# Substitutions in an antibody Fv against a DUF2007 domain-containing protein

The target is a DUF2007 domain-containing protein from Cytophagales: MENWIKIFEDASPVRAEIVKGVLESHGIGAVILDRKESAYKIHGYCEVMVQKENSSIATKIIQDEVTF

The starting Fv, with heavy chain (HC) and light chain (LC) each numbered sequentially, is: VH: EVQLVQSGAEVKKPGESLKISCKGSGYTSRAFLIGWVRQMPGKGLEWMGMIVIITSFARYSPSFQGQVTISADKSITTAYLQWSSLKASDTAMYYCARIDLKNGAINWDPWGQGTLVTVSS VL: DIVMTQTPLSSPVTLGQPASISCRSSQSLVNDNGNNQLSWLQQRPGQPPRLLIYKGSNRFSGVPDRFSGSGAGTDFTLKISRVEAEDVGVYYCMQSNADDATFGGGTKVEIK

Predicted starting complex, target first:
């Protein structure tokens, strides 16, 4: 995933799926990374990743259409 | 204007299967989130779960996990609620509602008209 | 799950007089952005629920200004300043701060 960038993160898998759904409705491919990793992570969280070329438009779409 | 139209009333017997629908129209947003709510006769509202129609990601209330299936057909913007084997205790009104995310709010609007499901011998 | 407790269960009100409905949550409904994710719904007899108030205090589009919401955190109030005949129904608070939404038990408003 060398050309992918995080544009959203949240502890809620529901909110991450909503962001992914909004981006995909605009034709922007998105992937969720579930960060339930090391023993020092007492709270799991999800990252929503897009290709770098889409980062600006994805960020604007999230700001315009997804406010929690 | 967004509208939700639910499938018609159902009269069923215990043990039968059922799939009811909630069809959306009039979108200004491409992400379509639908929540399902049960209201037993004379009782309050109970959250059953929700679905992100575009991705088919569903979340269930713990009380309804394993009791129903929530699914979607994004090509016709429709959510479904499904039982494999109905019980008399499933007799209720079932509502769908759009979950709209705007201005820092999570707004359940609009609501469908409801689908009355009656399960009796 | 977040437990939502509504009082009273029933609120008989003289036409033109105020009504007040309380909702308490078992956990704070303030999200990371400072928004109280508490809604008030109205269900008139034989009708689906209708959104009245969002984020604790904001009136939804088309809702008369006699409806007002207040409170924050765990303690919220819906007020109807002058009850009209069309206000008869059951009112529910609803939290959507958690991934699992929950409703209060409802408060029936009726004209006496």

Every structure and effect on binding described here comes from computation, not experiment.

Step 1. The HC R30T variant's predicted affinity is about the same as that of the starting design, our initial template. The arginine, in CDR-H1, only grazes target S25, and threonine grazes target S25 and E65. Neither side chain seems to contribute much, and the template stays as it is.

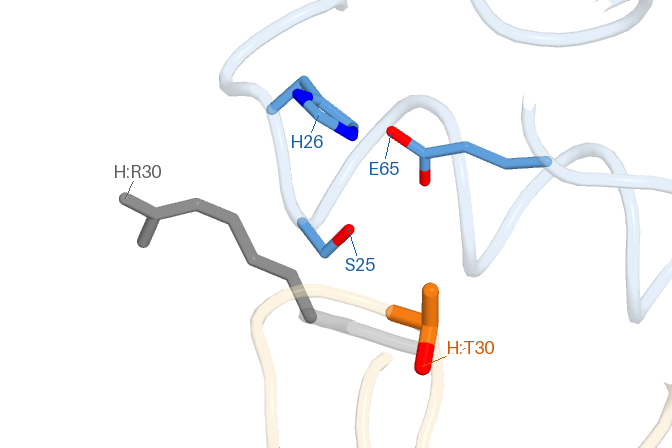
HC R30T near target S25, H26 and E65, with the old side chain gray, the new one orange and target residues blue. In every panel, a dashed line is a polar contact in that particular model; only those that persist from model to model count as bonds in the text.

Step 2. The binder with HC M50W is predicted to underperform the template by a wide margin. Methionine in this CDR-H2 position hardly reaches target V14, whereas tryptophan packs against it. The added contact does not explain the loss, though the large, rigid indole may be hard to accommodate. Methionine stays.

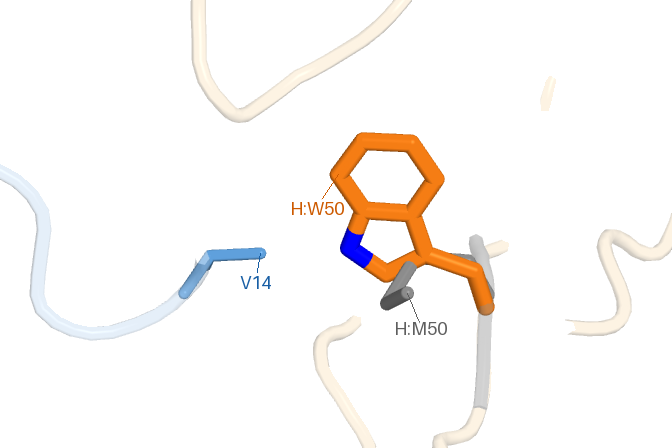
HC M50W beside target V14.

Step 3. Carrying HC F57R, the modelled complex appears far less stable than the template. The phenylalanine, in CDR-H2, lies against V14 and E17 on a target helix. Arginine could in principle pair with the glutamate, but the variant yields no reliable pose. The flat, nonpolar ring probably matters more than an opposite charge, and it is kept.

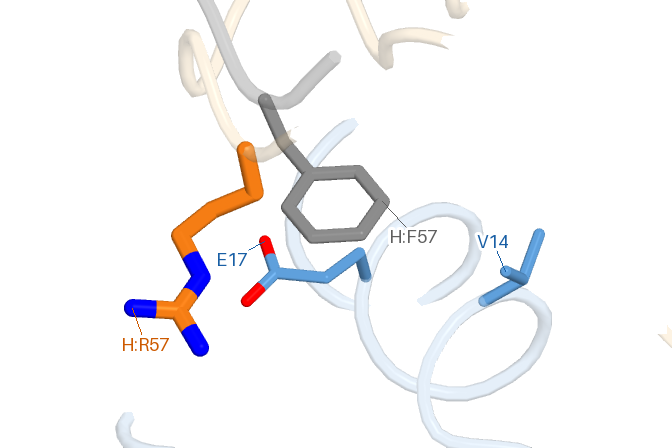
HC F57R with target V14 and E17.

Step 4. HC R30L is a probable wash for predicted binding. Leucine skims target S25 just as arginine does, and elsewhere HC I54 comes to rest on target G21. A hydrophobic side chain seems to find little to bury at position 30, so the substitution is set aside.

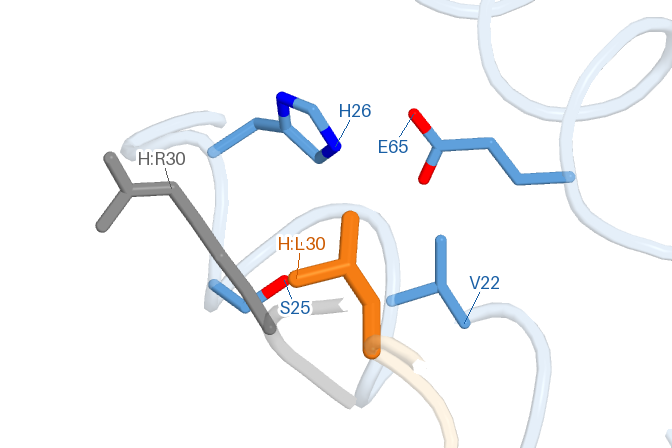
HC R30L near target V22, S25, H26 and E65.

Step 5. HC L33I, compared with the template, produces roughly equivalent computed binding. Both isomers pack against target I18 from CDR-H1, which suggests that either shape satisfies this hydrophobic contact. New packing of HC R30 on target E65 and HC I54 on target E24 brings no clear benefit, and leucine remains.

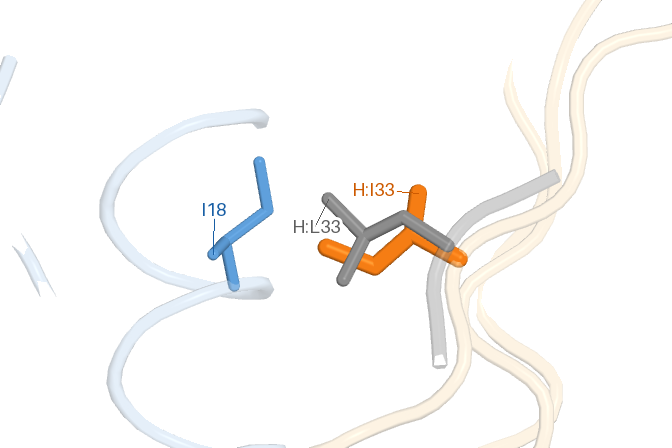
HC L33I beside target I18.

Step 6. If the binder takes on HC R30P, its engagement with the target is expected to be preserved. Proline sits against target S25 more fully than arginine does, without evident gain. With four such different residues faring alike, the position looks permissive in this template, which is left unchanged.

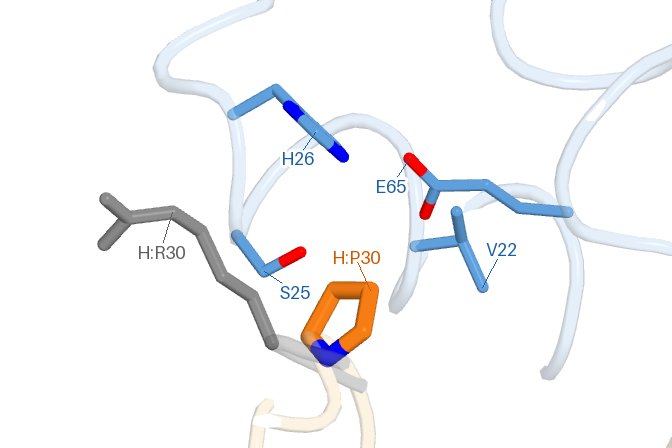
HC R30P near target V22, S25, H26 and E65.

Step 7. The HC M50I variant's modelled affinity seems about level with the template's. Isoleucine turns methionine's glancing contact with target V14 into packing, as tryptophan does, but without the penalty. This points to bulk as the likely trouble in step 2. Methionine is retained.

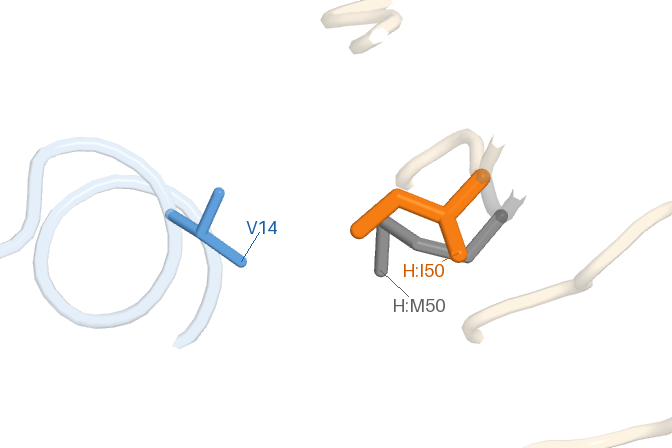
HC M50I beside target V14.

Step 8. The binder with HC G104S roughly matches the template in predicted binding. This CDR-H3 residue hydrogen-bonds to target T67 through its backbone, and serine does the same. A bond that needs no side chain plausibly survives the addition of a small one. The template keeps glycine.

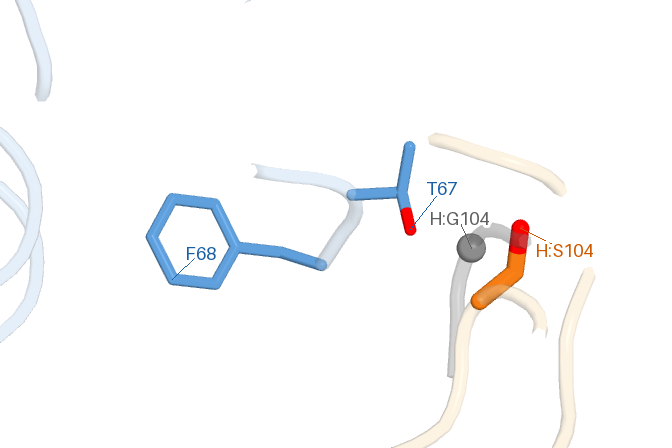
HC G104S with target T67 and F68.

Step 9. With HC A105G, the computed complex appears more stable than the template. Alanine and glycine both merely brush target T67, and the differences lie elsewhere: HC R30 gains a hydrogen bond to the backbone of target S25, HC I54 packs against target G21, and HC G104 loses its bond to target T67. Glycine's flexibility may let CDR-H3 relax and the Fv settle differently. This variant becomes the template.

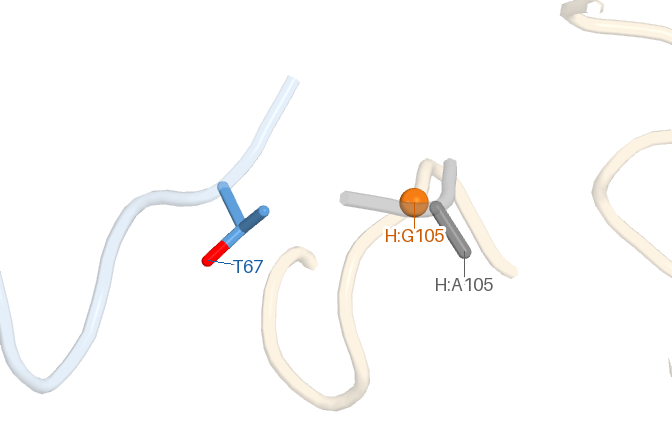
HC A105G beside target T67.

Step 10. LC N97D is a probable impairment to predicted binding. The asparagine, in CDR-L3, lightly touches target R15. Aspartate might form a salt bridge there, yet it holds no steady contact with the target, while neighboring LC A98 packs against the arginine. A charge left without a partner may cost more than it returns, and asparagine stays.

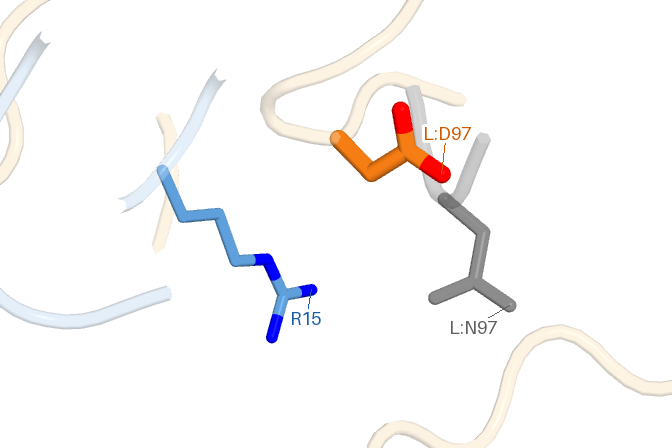
LC N97D near target R15.

Step 11. HC A31Y produces looser modelled binding than the template. Alanine in CDR-H1 rests against target V22, and tyrosine keeps that contact while extending to target S25. The contacts alone do not explain the decline, but a position this close to the helix may suit a methyl group better than a ring. Alanine is kept.

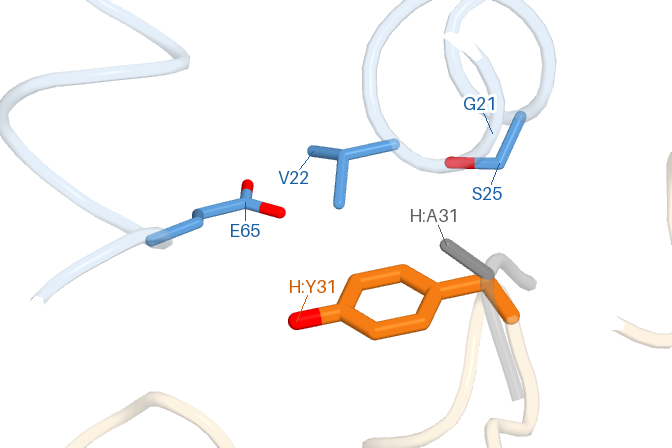
HC A31Y with target G21, V22, S25 and E65.

Step 12. If the binder takes on HC F57M, its engagement is predicted to be severely impaired. Phenylalanine covers target V14 and E17, while methionine holds only E17, and a new salt bridge between LC D99 and target R15 does not compensate. Together with step 3, this suggests that a flexible chain, charged or not, is a poor stand-in for the ring. Phenylalanine remains.

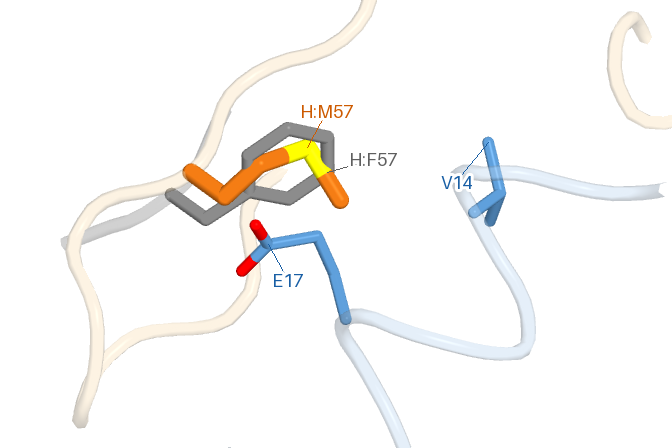
HC F57M with target V14 and E17.

Step 13. The HC I54Y variant's predicted affinity is higher than the template's. Isoleucine in CDR-H2 packs against target G21 and S25, whereas tyrosine lies against target E24 and S25. A broad ring with a polar tip probably suits this fairly polar stretch of helix better than a purely aliphatic group. The substitution joins HC A105G in the template.

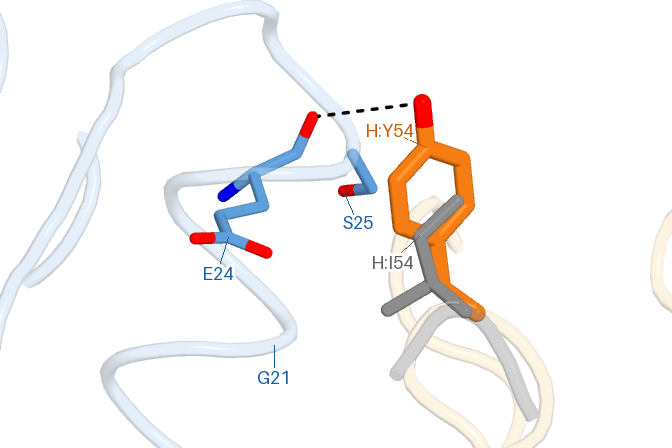
HC I54Y with target G21, E24 and S25.

Step 14. The binder with HC L101R falls far short of the template in computed binding. Leucine in CDR-H3 packs against target V66 and F68 and shares a backbone-to-backbone hydrogen bond with target T67. Arginine contacts target I18 and F68 and still bonds to the T67 backbone, but it gives up V66 and brings its positive charge close to target R15. Elsewhere, HC M50 and V52 lose target I18, although HC V52 and T55 gain contacts with target E17, HC Y54 reaches target G21, and LC D32 is no longer close to the like-charged target D10. Repulsion and disturbed hydrophobic packing likely outweigh those gains. Leucine stays.

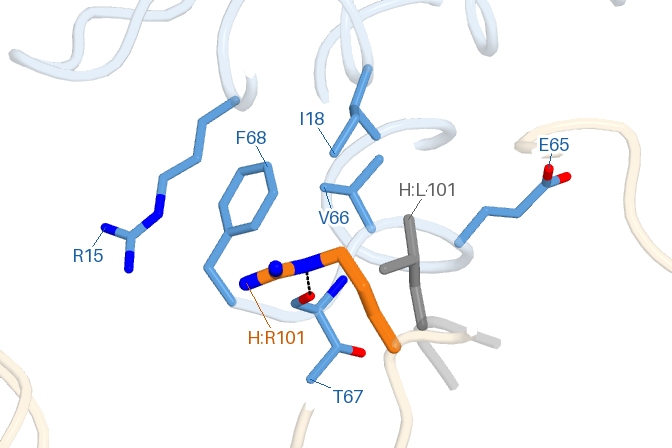
HC L101R among target R15, I18, V66, T67 and F68.

Step 15. Carrying LC N31Y, the modelled complex appears more stable than the template. The asparagine, in CDR-L1, hydrogen-bonds to the backbone of target F68. Tyrosine trades that bond for one to target D10 and packs against target D10, R15 and F68. In addition, LC N35 bonds to the F68 backbone, and the backbone of LC S96 bonds to R15. The benefit plausibly comes from a side chain that offers both a packing surface and a hydroxyl to a patch of charged and aromatic residues. The template takes up the substitution.

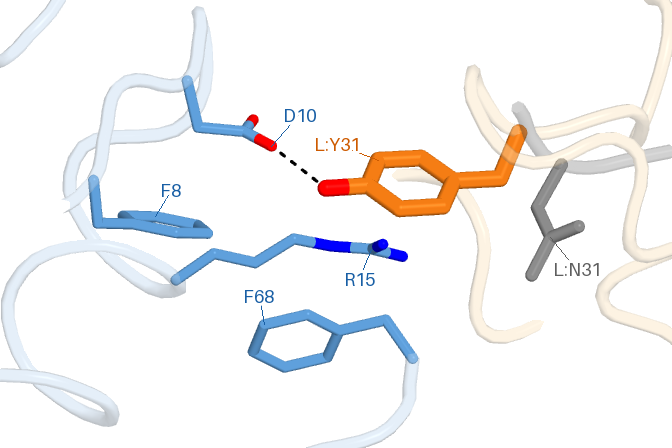
LC N31Y among target F8, D10, R15 and F68.

Step 16. HC K102R is predicted to be a wash for binding. Lysine in CDR-H3 already lies against target E65, and arginine keeps that packing while adding a salt bridge. The cost of removing water from both charges may offset their attraction. Lysine is retained.

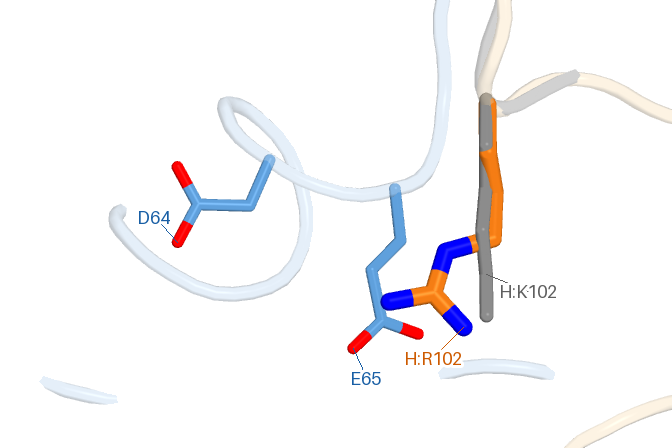
HC K102R near target D64 and E65.

Step 17. HC L101W produces much looser predicted binding than the template. Tryptophan keeps leucine's contacts with target V66, T67 and F68, reaches target I18 and V22, and hydrogen-bonds to the backbone of target E65. HC G105 also gains backbone bonds with target T67 and F68, and LC D99 bonds to the backbone of target V14. However, HC M50 and V52 lose target I18, as they do with arginine, and HC R59 loses target V14. The bulky ring may win its contacts by displacing CDR-H2 from the helix. The template is unchanged.

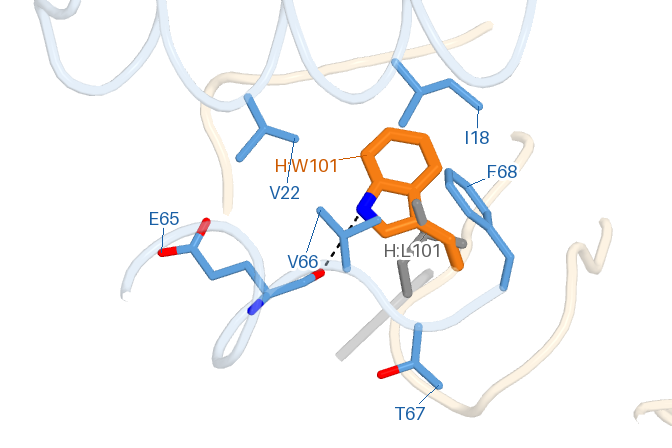
HC L101W among target I18, V22, E65, V66, T67 and F68.

Step 18. If the binder takes on HC L101V, its engagement is expected to be preserved. Valine retains leucine's packing against target V66 and F68 and the backbone bond with target T67. It also contacts target I18, which HC M50 loses but HC V52 keeps. A compact aliphatic side chain thus seems sufficient here, but with no clear gain, leucine stays.

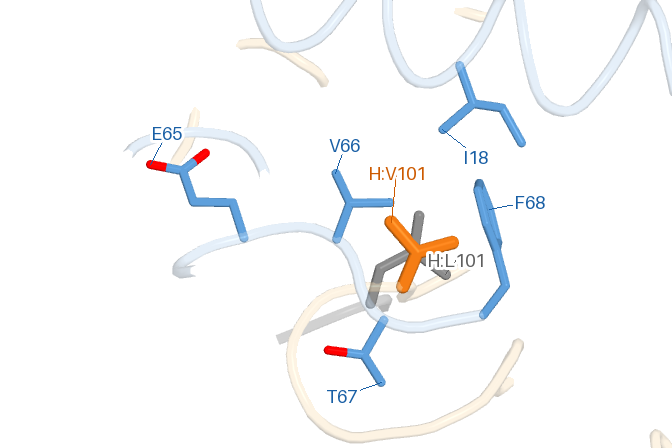
HC L101V among target I18, V66, T67 and F68.

The best design overall carries HC I54Y/A105G and LC N31Y. Its interface is modelled with confidence, and it is predicted to bind far better than the starting Fv.

Its sequence is: VH: EVQLVQSGAEVKKPGESLKISCKGSGYTSRAFLIGWVRQMPGKGLEWMGMIVIYTSFARYSPSFQGQVTISADKSITTAYLQWSSLKASDTAMYYCARIDLKNGGINWDPWGQGTLVTVSS VL: DIVMTQTPLSSPVTLGQPASISCRSSQSLVYDNGNNQLSWLQQRPGQPPRLLIYKGSNRFSGVPDRFSGSGAGTDFTLKISRVEAEDVGVYYCMQSNADDATFGGGTKVEIK

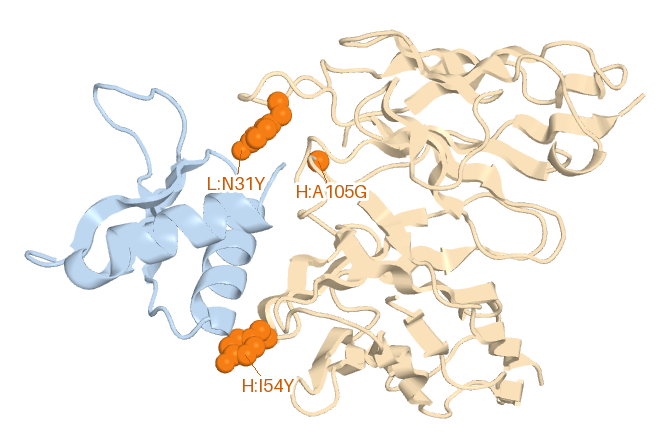
The whole final complex, with the target pale blue, the binder pale orange and the side chains that differ from the start as orange spheres.

The predictions favor a binder that covers the target's helical V14, I18 and V22 with well-fitted nonpolar side chains. That means an aromatic ring at HC 57 over target V14 and E17, medium or small hydrophobic residues at HC 33, 50 and 52 around target I18, and a small residue at HC 31 against target V22. The target's V66 to F68 loop is best met by a compact aliphatic residue at HC 101, supported by HC I106 packing and by hydrogen bonds from LC N33 and N35 to the target F68 backbone.

Around this core, the predictions favor tyrosine at HC 54 against target E24 and S25, tyrosine at LC 31 against target D10, R15 and F68, and glycine at HC 105. They disfavor large aromatics at HC 31, 50 and 101, arginine at HC 101, aspartate at LC 97, and flexible replacements for HC F57. Extra contacts or a new salt bridge do not by themselves improve predicted binding, especially when existing packing on target V14 and I18 is lost.